Q: The site on this target, a DUF2642 domain-containing protein from Bacillaceae, has a proline in a loop beside a patch of strands. The binder is a nanobody, numbered sequentially rather than by an antibody scheme.

Target: MFFCCYRRYVEKIKHLLFSNRFAEFIQENTKKAVEEVVYSDTFKEYVINIIKEFQESPFKEIAEQYIGKEVVIETTAGPLEGVVIFVGDDYLELVESPTSTVLLPFTSIVTIQSA

Starting binder: QVQLVESGGGLVQAGGSLRLSCAASGRTISTYDVGWFRQAQGKEREFVATIFWNHDVTYYTNSVKGRFTISRDDATNTVYLQMNSLKPEDTAIYYCAAWEYEPGYSGDFEERADYWGQGTQVTVSS

The two are predicted to dock like this:
Amino acid sequence: MFFCCYRRYVEKIKHLLFSNRFAEFIQENTKKAVEEVVYSDTFKEYVINIIKEFQESPFKEIAEQYIGKEVVIETTAGPLEGVVIFVGDDYLELVESPTSTVLLPFTSIVTIQSA
Amino acid sequence: QVQLVESGGGLVQAGGSLRLSCAASGRTISTYDVGWFRQAQGKEREFVATIFWNHDVTYYTNSVKGRFTISRDDATNTVYLQMNSLKPEDTAIYYCAAWEYEPGYSGDFEERADYWGQGTQVTVSS
């Protein structure tokens, strides 16, 4: 079996791979595929979840140290004073009085200090 | 359903001590917040102390801080209120109340209460 047919096939493949027509085909189909992913609801959800992970507050472990303690919390809307009764994933609950319990998102907290 | 029964009330001289018990039956109260309220004759019922289900955090009205201690014994399904250095103004009917924890509820503890005991009389003489 001679290698002459093999060499002719190799030259045909090389001509195809370096042709302008093939380059345009690749560019156009790659663009369409990337656009379909980038504009998909699946990719939107993926990006939103990544952003949420990077924006998760480190305050949970810090706030847990104050459970059961009287605190002064500086918030974006001003100071609050009370007892920390619960710490969730992204918030804490503060009892200011028997008639007032405040749910305070970590994103609103500037500082927490023992009173 | 949860039933609460207070006990331990009585007559005591000023400066004395009493221990109130709130025995729960029907279901365990380990996942409930439990509080004590009191009502003096001719007055509205007022908050005294609570113990929260999470980490047994306690909260007291100012007039009883340092004198009263609330505690929980999950093995006996009972909440206690240790009252020391009693004053005549502590004279009241003491009620035990319980409510389920609900995140984001910012209301009055009394309004949250789902279950109430019948009350026990505490009288402090001068």

What kind of evidence is there?

A: All structures and outcomes here are computed, not measured, so real binding may differ. Each design is compared with its parent, the best design so far.

Q: What do S106T and F109P do in the binder's CDR3?

A: Together they are predicted to be damaging. In the parent, S106 grazes target T101, while F109 rests against target V95 and P98 and makes a backbone hydrogen bond with P98. The variant cannot be placed reliably, so neither swap can be blamed alone.

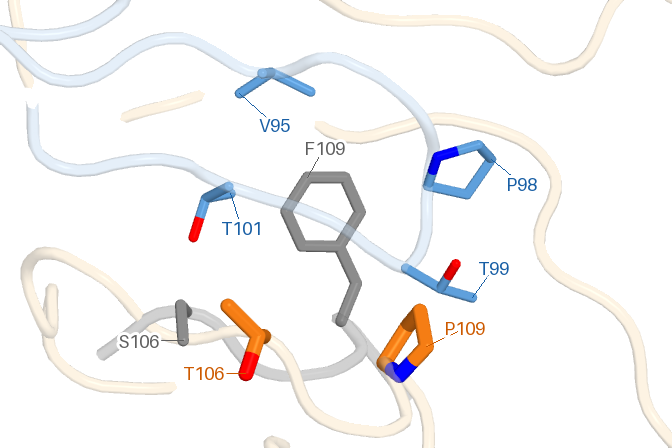
F109P and S106T by target V95, P98, T99 and T101, with old side chains gray, new ones orange and target residues blue. The close-ups each come from a single predicted structure, whose polar contacts are dashed; only those that persist from model to model count as bonds in the text.

Q: And T58V in CDR2 with F109V?

A: This design is much less likely to bind, by the model, and its position is uncertain. T58 only brushes target V83, so losing the better-connected F109 ring is the likelier cause.

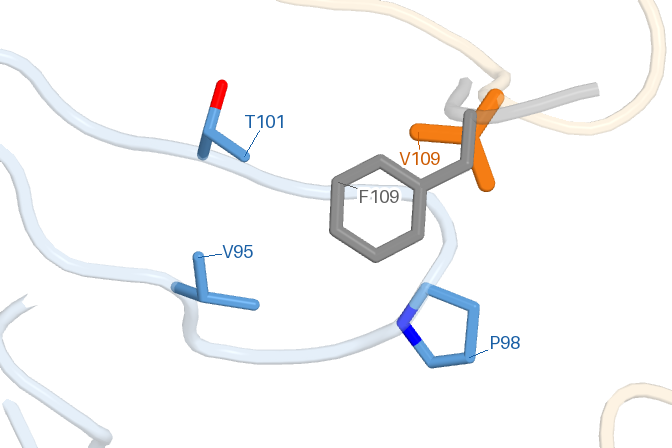
F109V near target V95, P98 and T101.

Q: What about S106T with D108V, both in CDR3?

A: They are predicted to be tolerated, and the parent stays. T106 sits more snugly against target T101, and V108 meets target T99 as the aspartate does. This suggests F109P is the trouble in the earlier pairing.

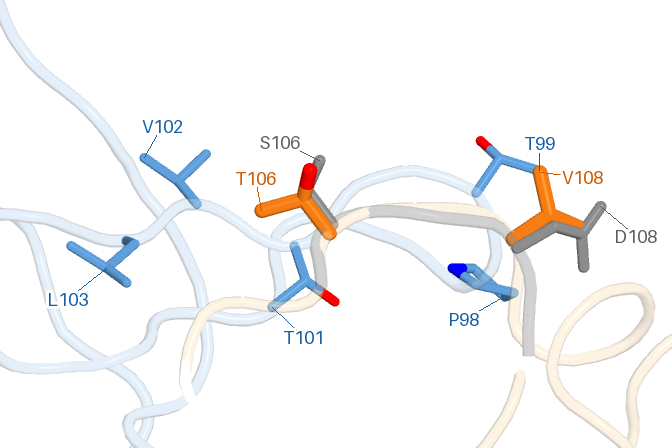
S106T and D108V by target T99 and T101.

Q: How does N54Y in CDR2 fare?

A: It is predicted to be advantageous, and this design becomes the parent. Asparagine touches only target F86. Tyrosine also reaches target I67 and hydrogen-bonds to the V87 backbone, probably because it combines a ring for the hydrophobic patch with a polar tip.

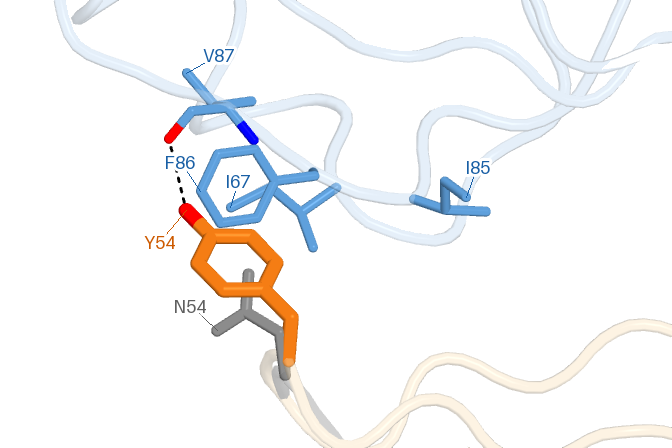
N54Y among target I67, I85, F86 and V87.

Q: And D108W?

A: A weaker binder is expected. Tryptophan trades target T99 for V95, S97, P98 and a hydrogen bond to T101. Meanwhile binder F109 loses its V95 contact and P98 hydrogen bond, and binder Y101 stops packing against target E93. The bulk appears to displace useful interactions.

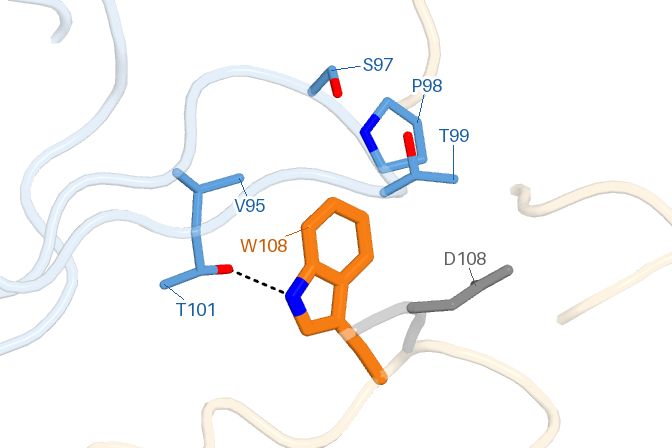
D108W by target V95, S97, P98 and T101, with the old binder overlaid on the new pose.

Q: What happens with F109G?

A: The swap is predicted to be damaging. Glycine hardly reaches target P98, giving up phenylalanine's packing and backbone hydrogen bond. A side chain here may hold the backbone where that bond can form.

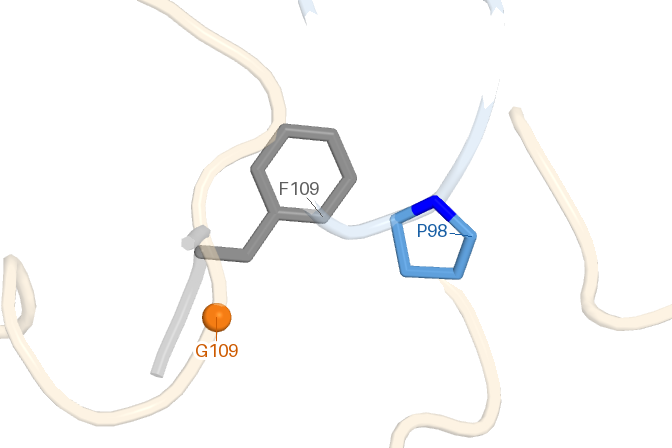
F109G beside target P98, with the old binder overlaid on the new pose.

Q: And Y59A in CDR2?

A: Binding becomes far less likely, by the model. Tyrosine spans target V83, V95, S97 and P98, linking the strands to the loop. Alanine yields no dependable arrangement, presumably because a methyl group cannot cover that surface.

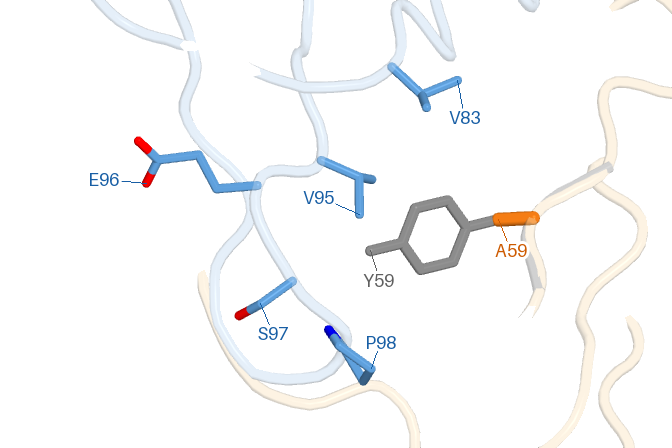
Y59A overlaid on the parent's pose, by target V83, V95, S97 and P98.

Q: What about Y54S with Y101F in CDR3?

A: This design is expected to be a weaker binder. Serine hydrogen-bonds to the backbone of target I85 but gives up tyrosine's contacts with I67, F86 and V87, though binder W53 now meets F86. F101 still lies against target F86 and E93 but lacks the hydroxyl to bond with E93, and binder G104 loses its E93 bond too. Either swap could be responsible.

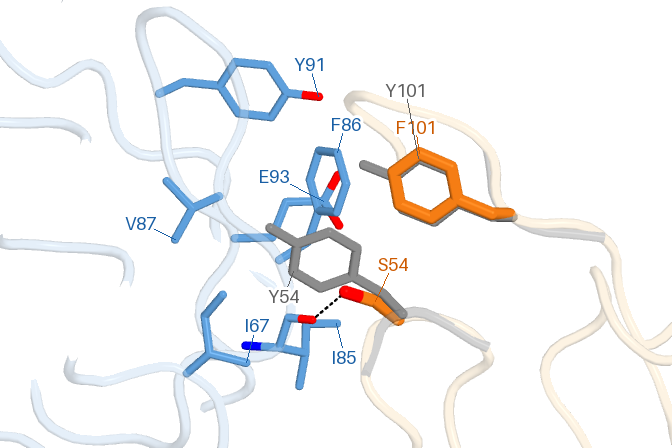
Y54S and Y101F by target I67, I85, F86, V87 and E93.

Q: What does E102K do in CDR3?

A: The charge reversal is predicted to be tolerated, without replacing the parent. Glutamate only skims target E93 and lysine finds no lasting partner, so charge seems to matter little here.

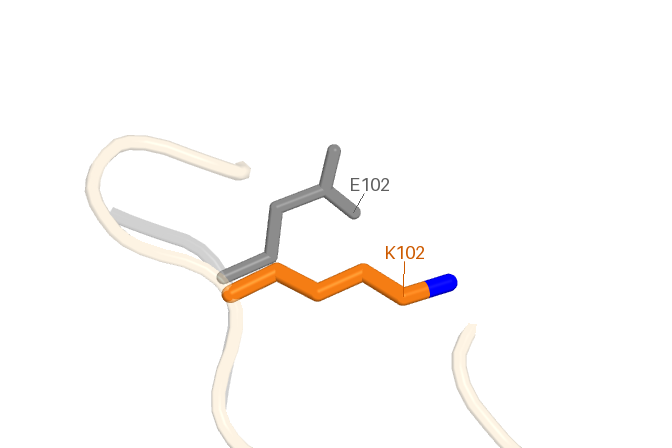
E102K, with no target residue near enough to draw.

Q: And G107Q with F109L, both in CDR3?

A: The pair is predicted to be advantageous, and both join Y54 in the parent. Where glycine merely brushes the target loop, Q107 forms backbone-to-backbone hydrogen bonds with target S100 and T101. L109 loses target V95 but keeps the packing and bond with P98. Binder P103 gains target Y91 and L103, and binder Y54 gains packing with V87, while binder G104 loses its E93 bond. CDR3 seems to reseat itself, though neither swap can be credited alone.

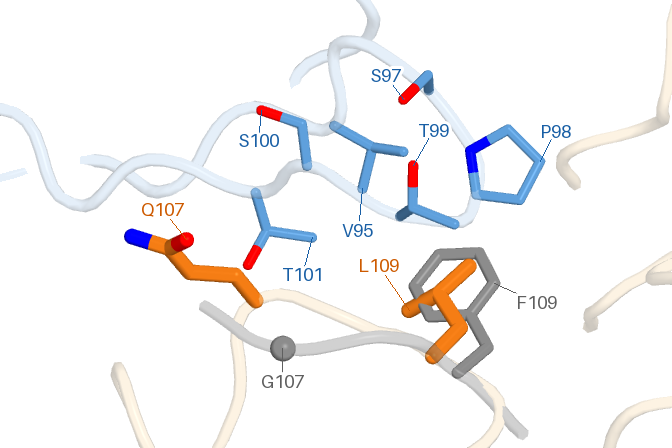
G107Q and F109L by target V95, P98, S100 and T101.

Q: How does R112N in CDR3 fare?

A: A much weaker binder is expected. Arginine makes a salt bridge with target E93 and a hydrogen bond with T101, whereas short, neutral asparagine holds no steady contact. Binder Y54, Y101 and P103 also lose some packing, suggesting that arginine steadies the wider interface.

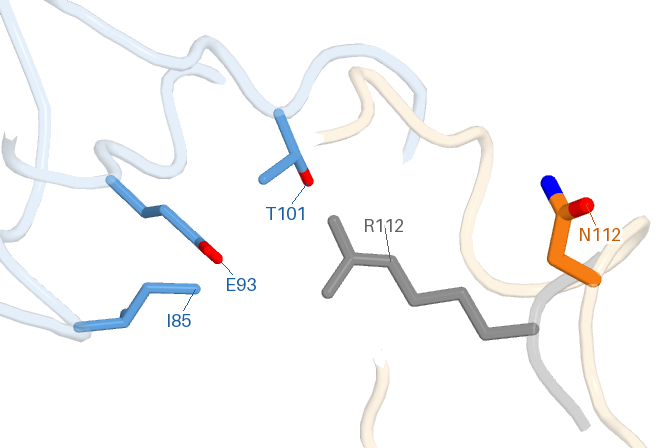
R112N near target I85, E93 and T101.

Q: What about Y54W?

A: It is predicted to be severely damaging. Tryptophan keeps target I67, F86 and V87 and adds I85, but the hydrogen bond to the V87 backbone disappears, and binder V57 comes off I67. A larger ring apparently cannot replace a well-placed hydroxyl.

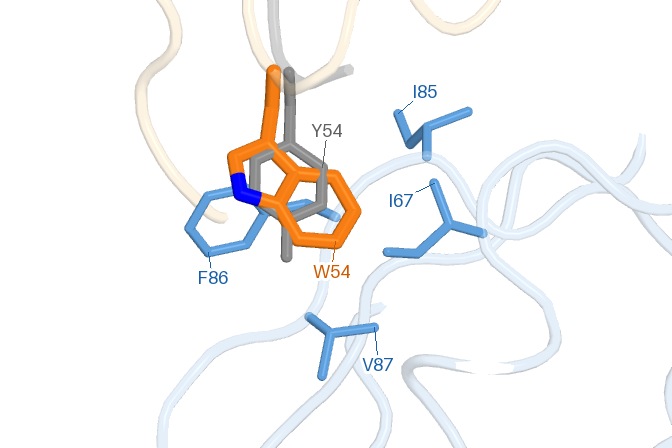
Y54W among target I67, I85, F86 and V87.

Q: And H55V in CDR2 with D108Q?

A: By the model, this design is far less likely to bind. In the parent, H55 leans on target I67 and D108 on target T99. No trustworthy complex emerges for the variant, so contacts cannot explain the drop.

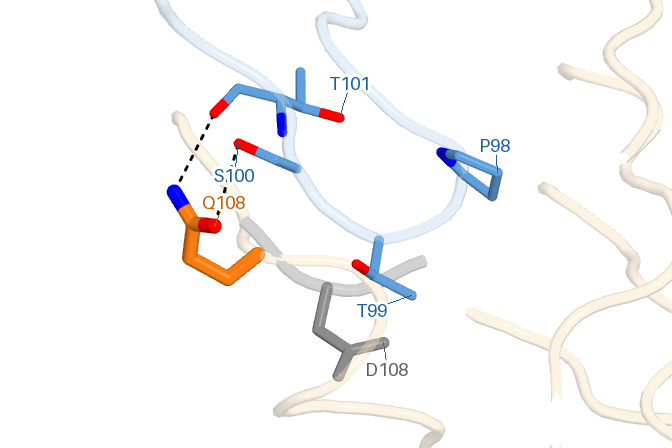
D108Q by target P98, T99, S100 and T101.

Q: What do Q107G and L109P do?

A: They are expected to give a much weaker binder. The backbone bonding of binder position 107 shifts from target S100 and T101 to T99. P109 touches target P98 and T99 but loses leucine's hydrogen bond to P98, plausibly because proline has no backbone NH. Binder G104 and Y105 gain hydrogen bonds, but S106 loses its own, and Y54 and P103 lose some packing.

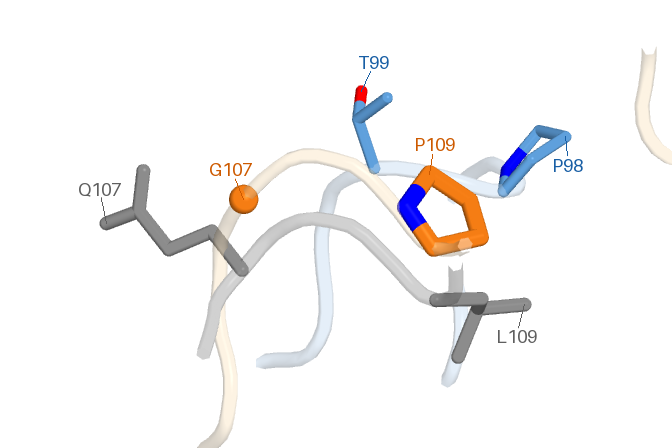
Q107G and L109P by target P98 and T99, with the old binder overlaid on the new pose.

Q: And V57Y in CDR2 with P103V in CDR3?

A: The combination is predicted to be highly damaging. The parent's V57 nestles against target I67, G68 and I85, and its P103 against target Y91 and L103. The variant has no clear placement. Tyrosine may crowd its spot, or losing proline may loosen CDR3.

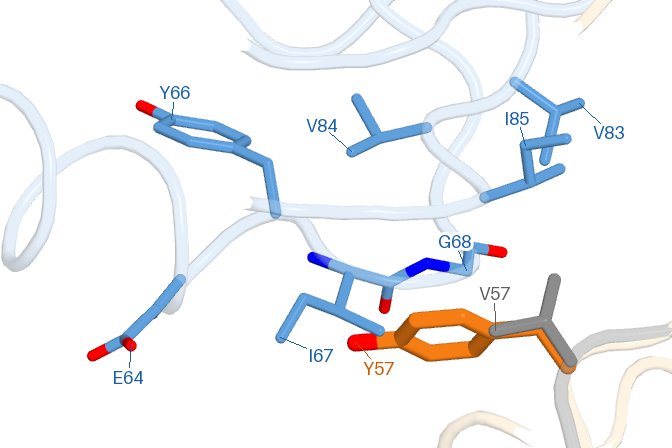
V57Y overlaid on the parent's pose, by target I67, G68 and I85.

Q: What about V57I with Q107G?

A: These are predicted to be tolerated, and the parent stays. Isoleucine keeps valine's contacts, and glycine keeps the backbone bonds to target S100 and T101. Binder Y54 shifts its packing from target V87 to I85, and binder P103 leaves target L103. The glutamine side chain thus looks dispensable, which points to proline as the problem when Q107G accompanies L109P.

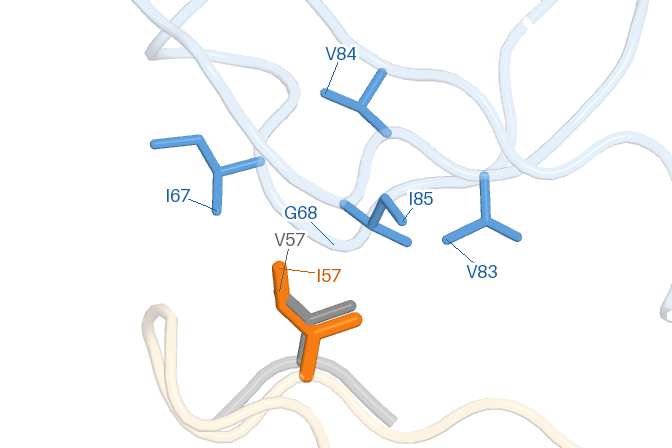
V57I by target I67, G68 and I85.

Q: Which design is best overall?

A: The one carrying N54Y, G107Q and F109L. It is expected to be a much stronger binder than the start, with moderate confidence in its predicted interface.

Final binder: QVQLVESGGGLVQAGGSLRLSCAASGRTISTYDVGWFRQAQGKEREFVATIFWYHDVTYYTNSVKGRFTISRDDATNTVYLQMNSLKPEDTAIYYCAAWEYEPGYSQDLEERADYWGQGTQVTVSS

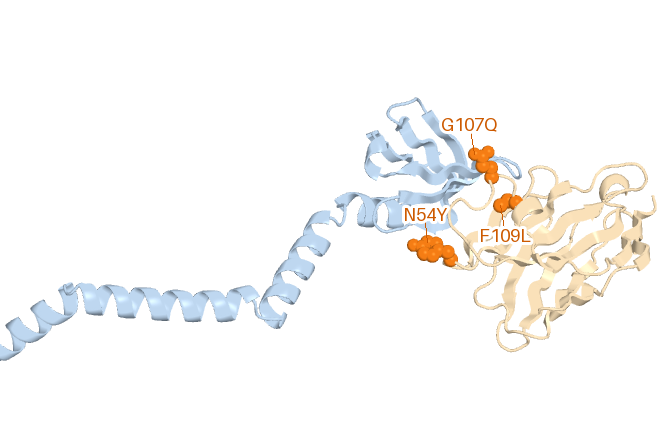
The final complex, with the target pale blue, the binder pale orange and the changed side chains as orange spheres.

Q: So what does this target want from a binder?

A: In CDR2, the predictions favor tyrosine at 54, covering target I67 and F86 while bonding to the V87 backbone, valine or isoleucine at 57, and tyrosine at 59 reaching from target V83 to P98.

In CDR3, they favor arginine at 112 and probably tyrosine at 101 as partners for target E93, along with backbone hydrogen bonds to target P98, S100 and T101. Leucine or phenylalanine suits binder position 109, against P98, while 102, 106 and 107 appear to allow some variety.

They disfavor tryptophan at binder 54 or 108, shrinking Y59 or R112, and glycine at 109, probably also proline or valine there. Extra contact from a bulky side chain does not seem to pay when it costs a hydrogen bond to the target's backbone.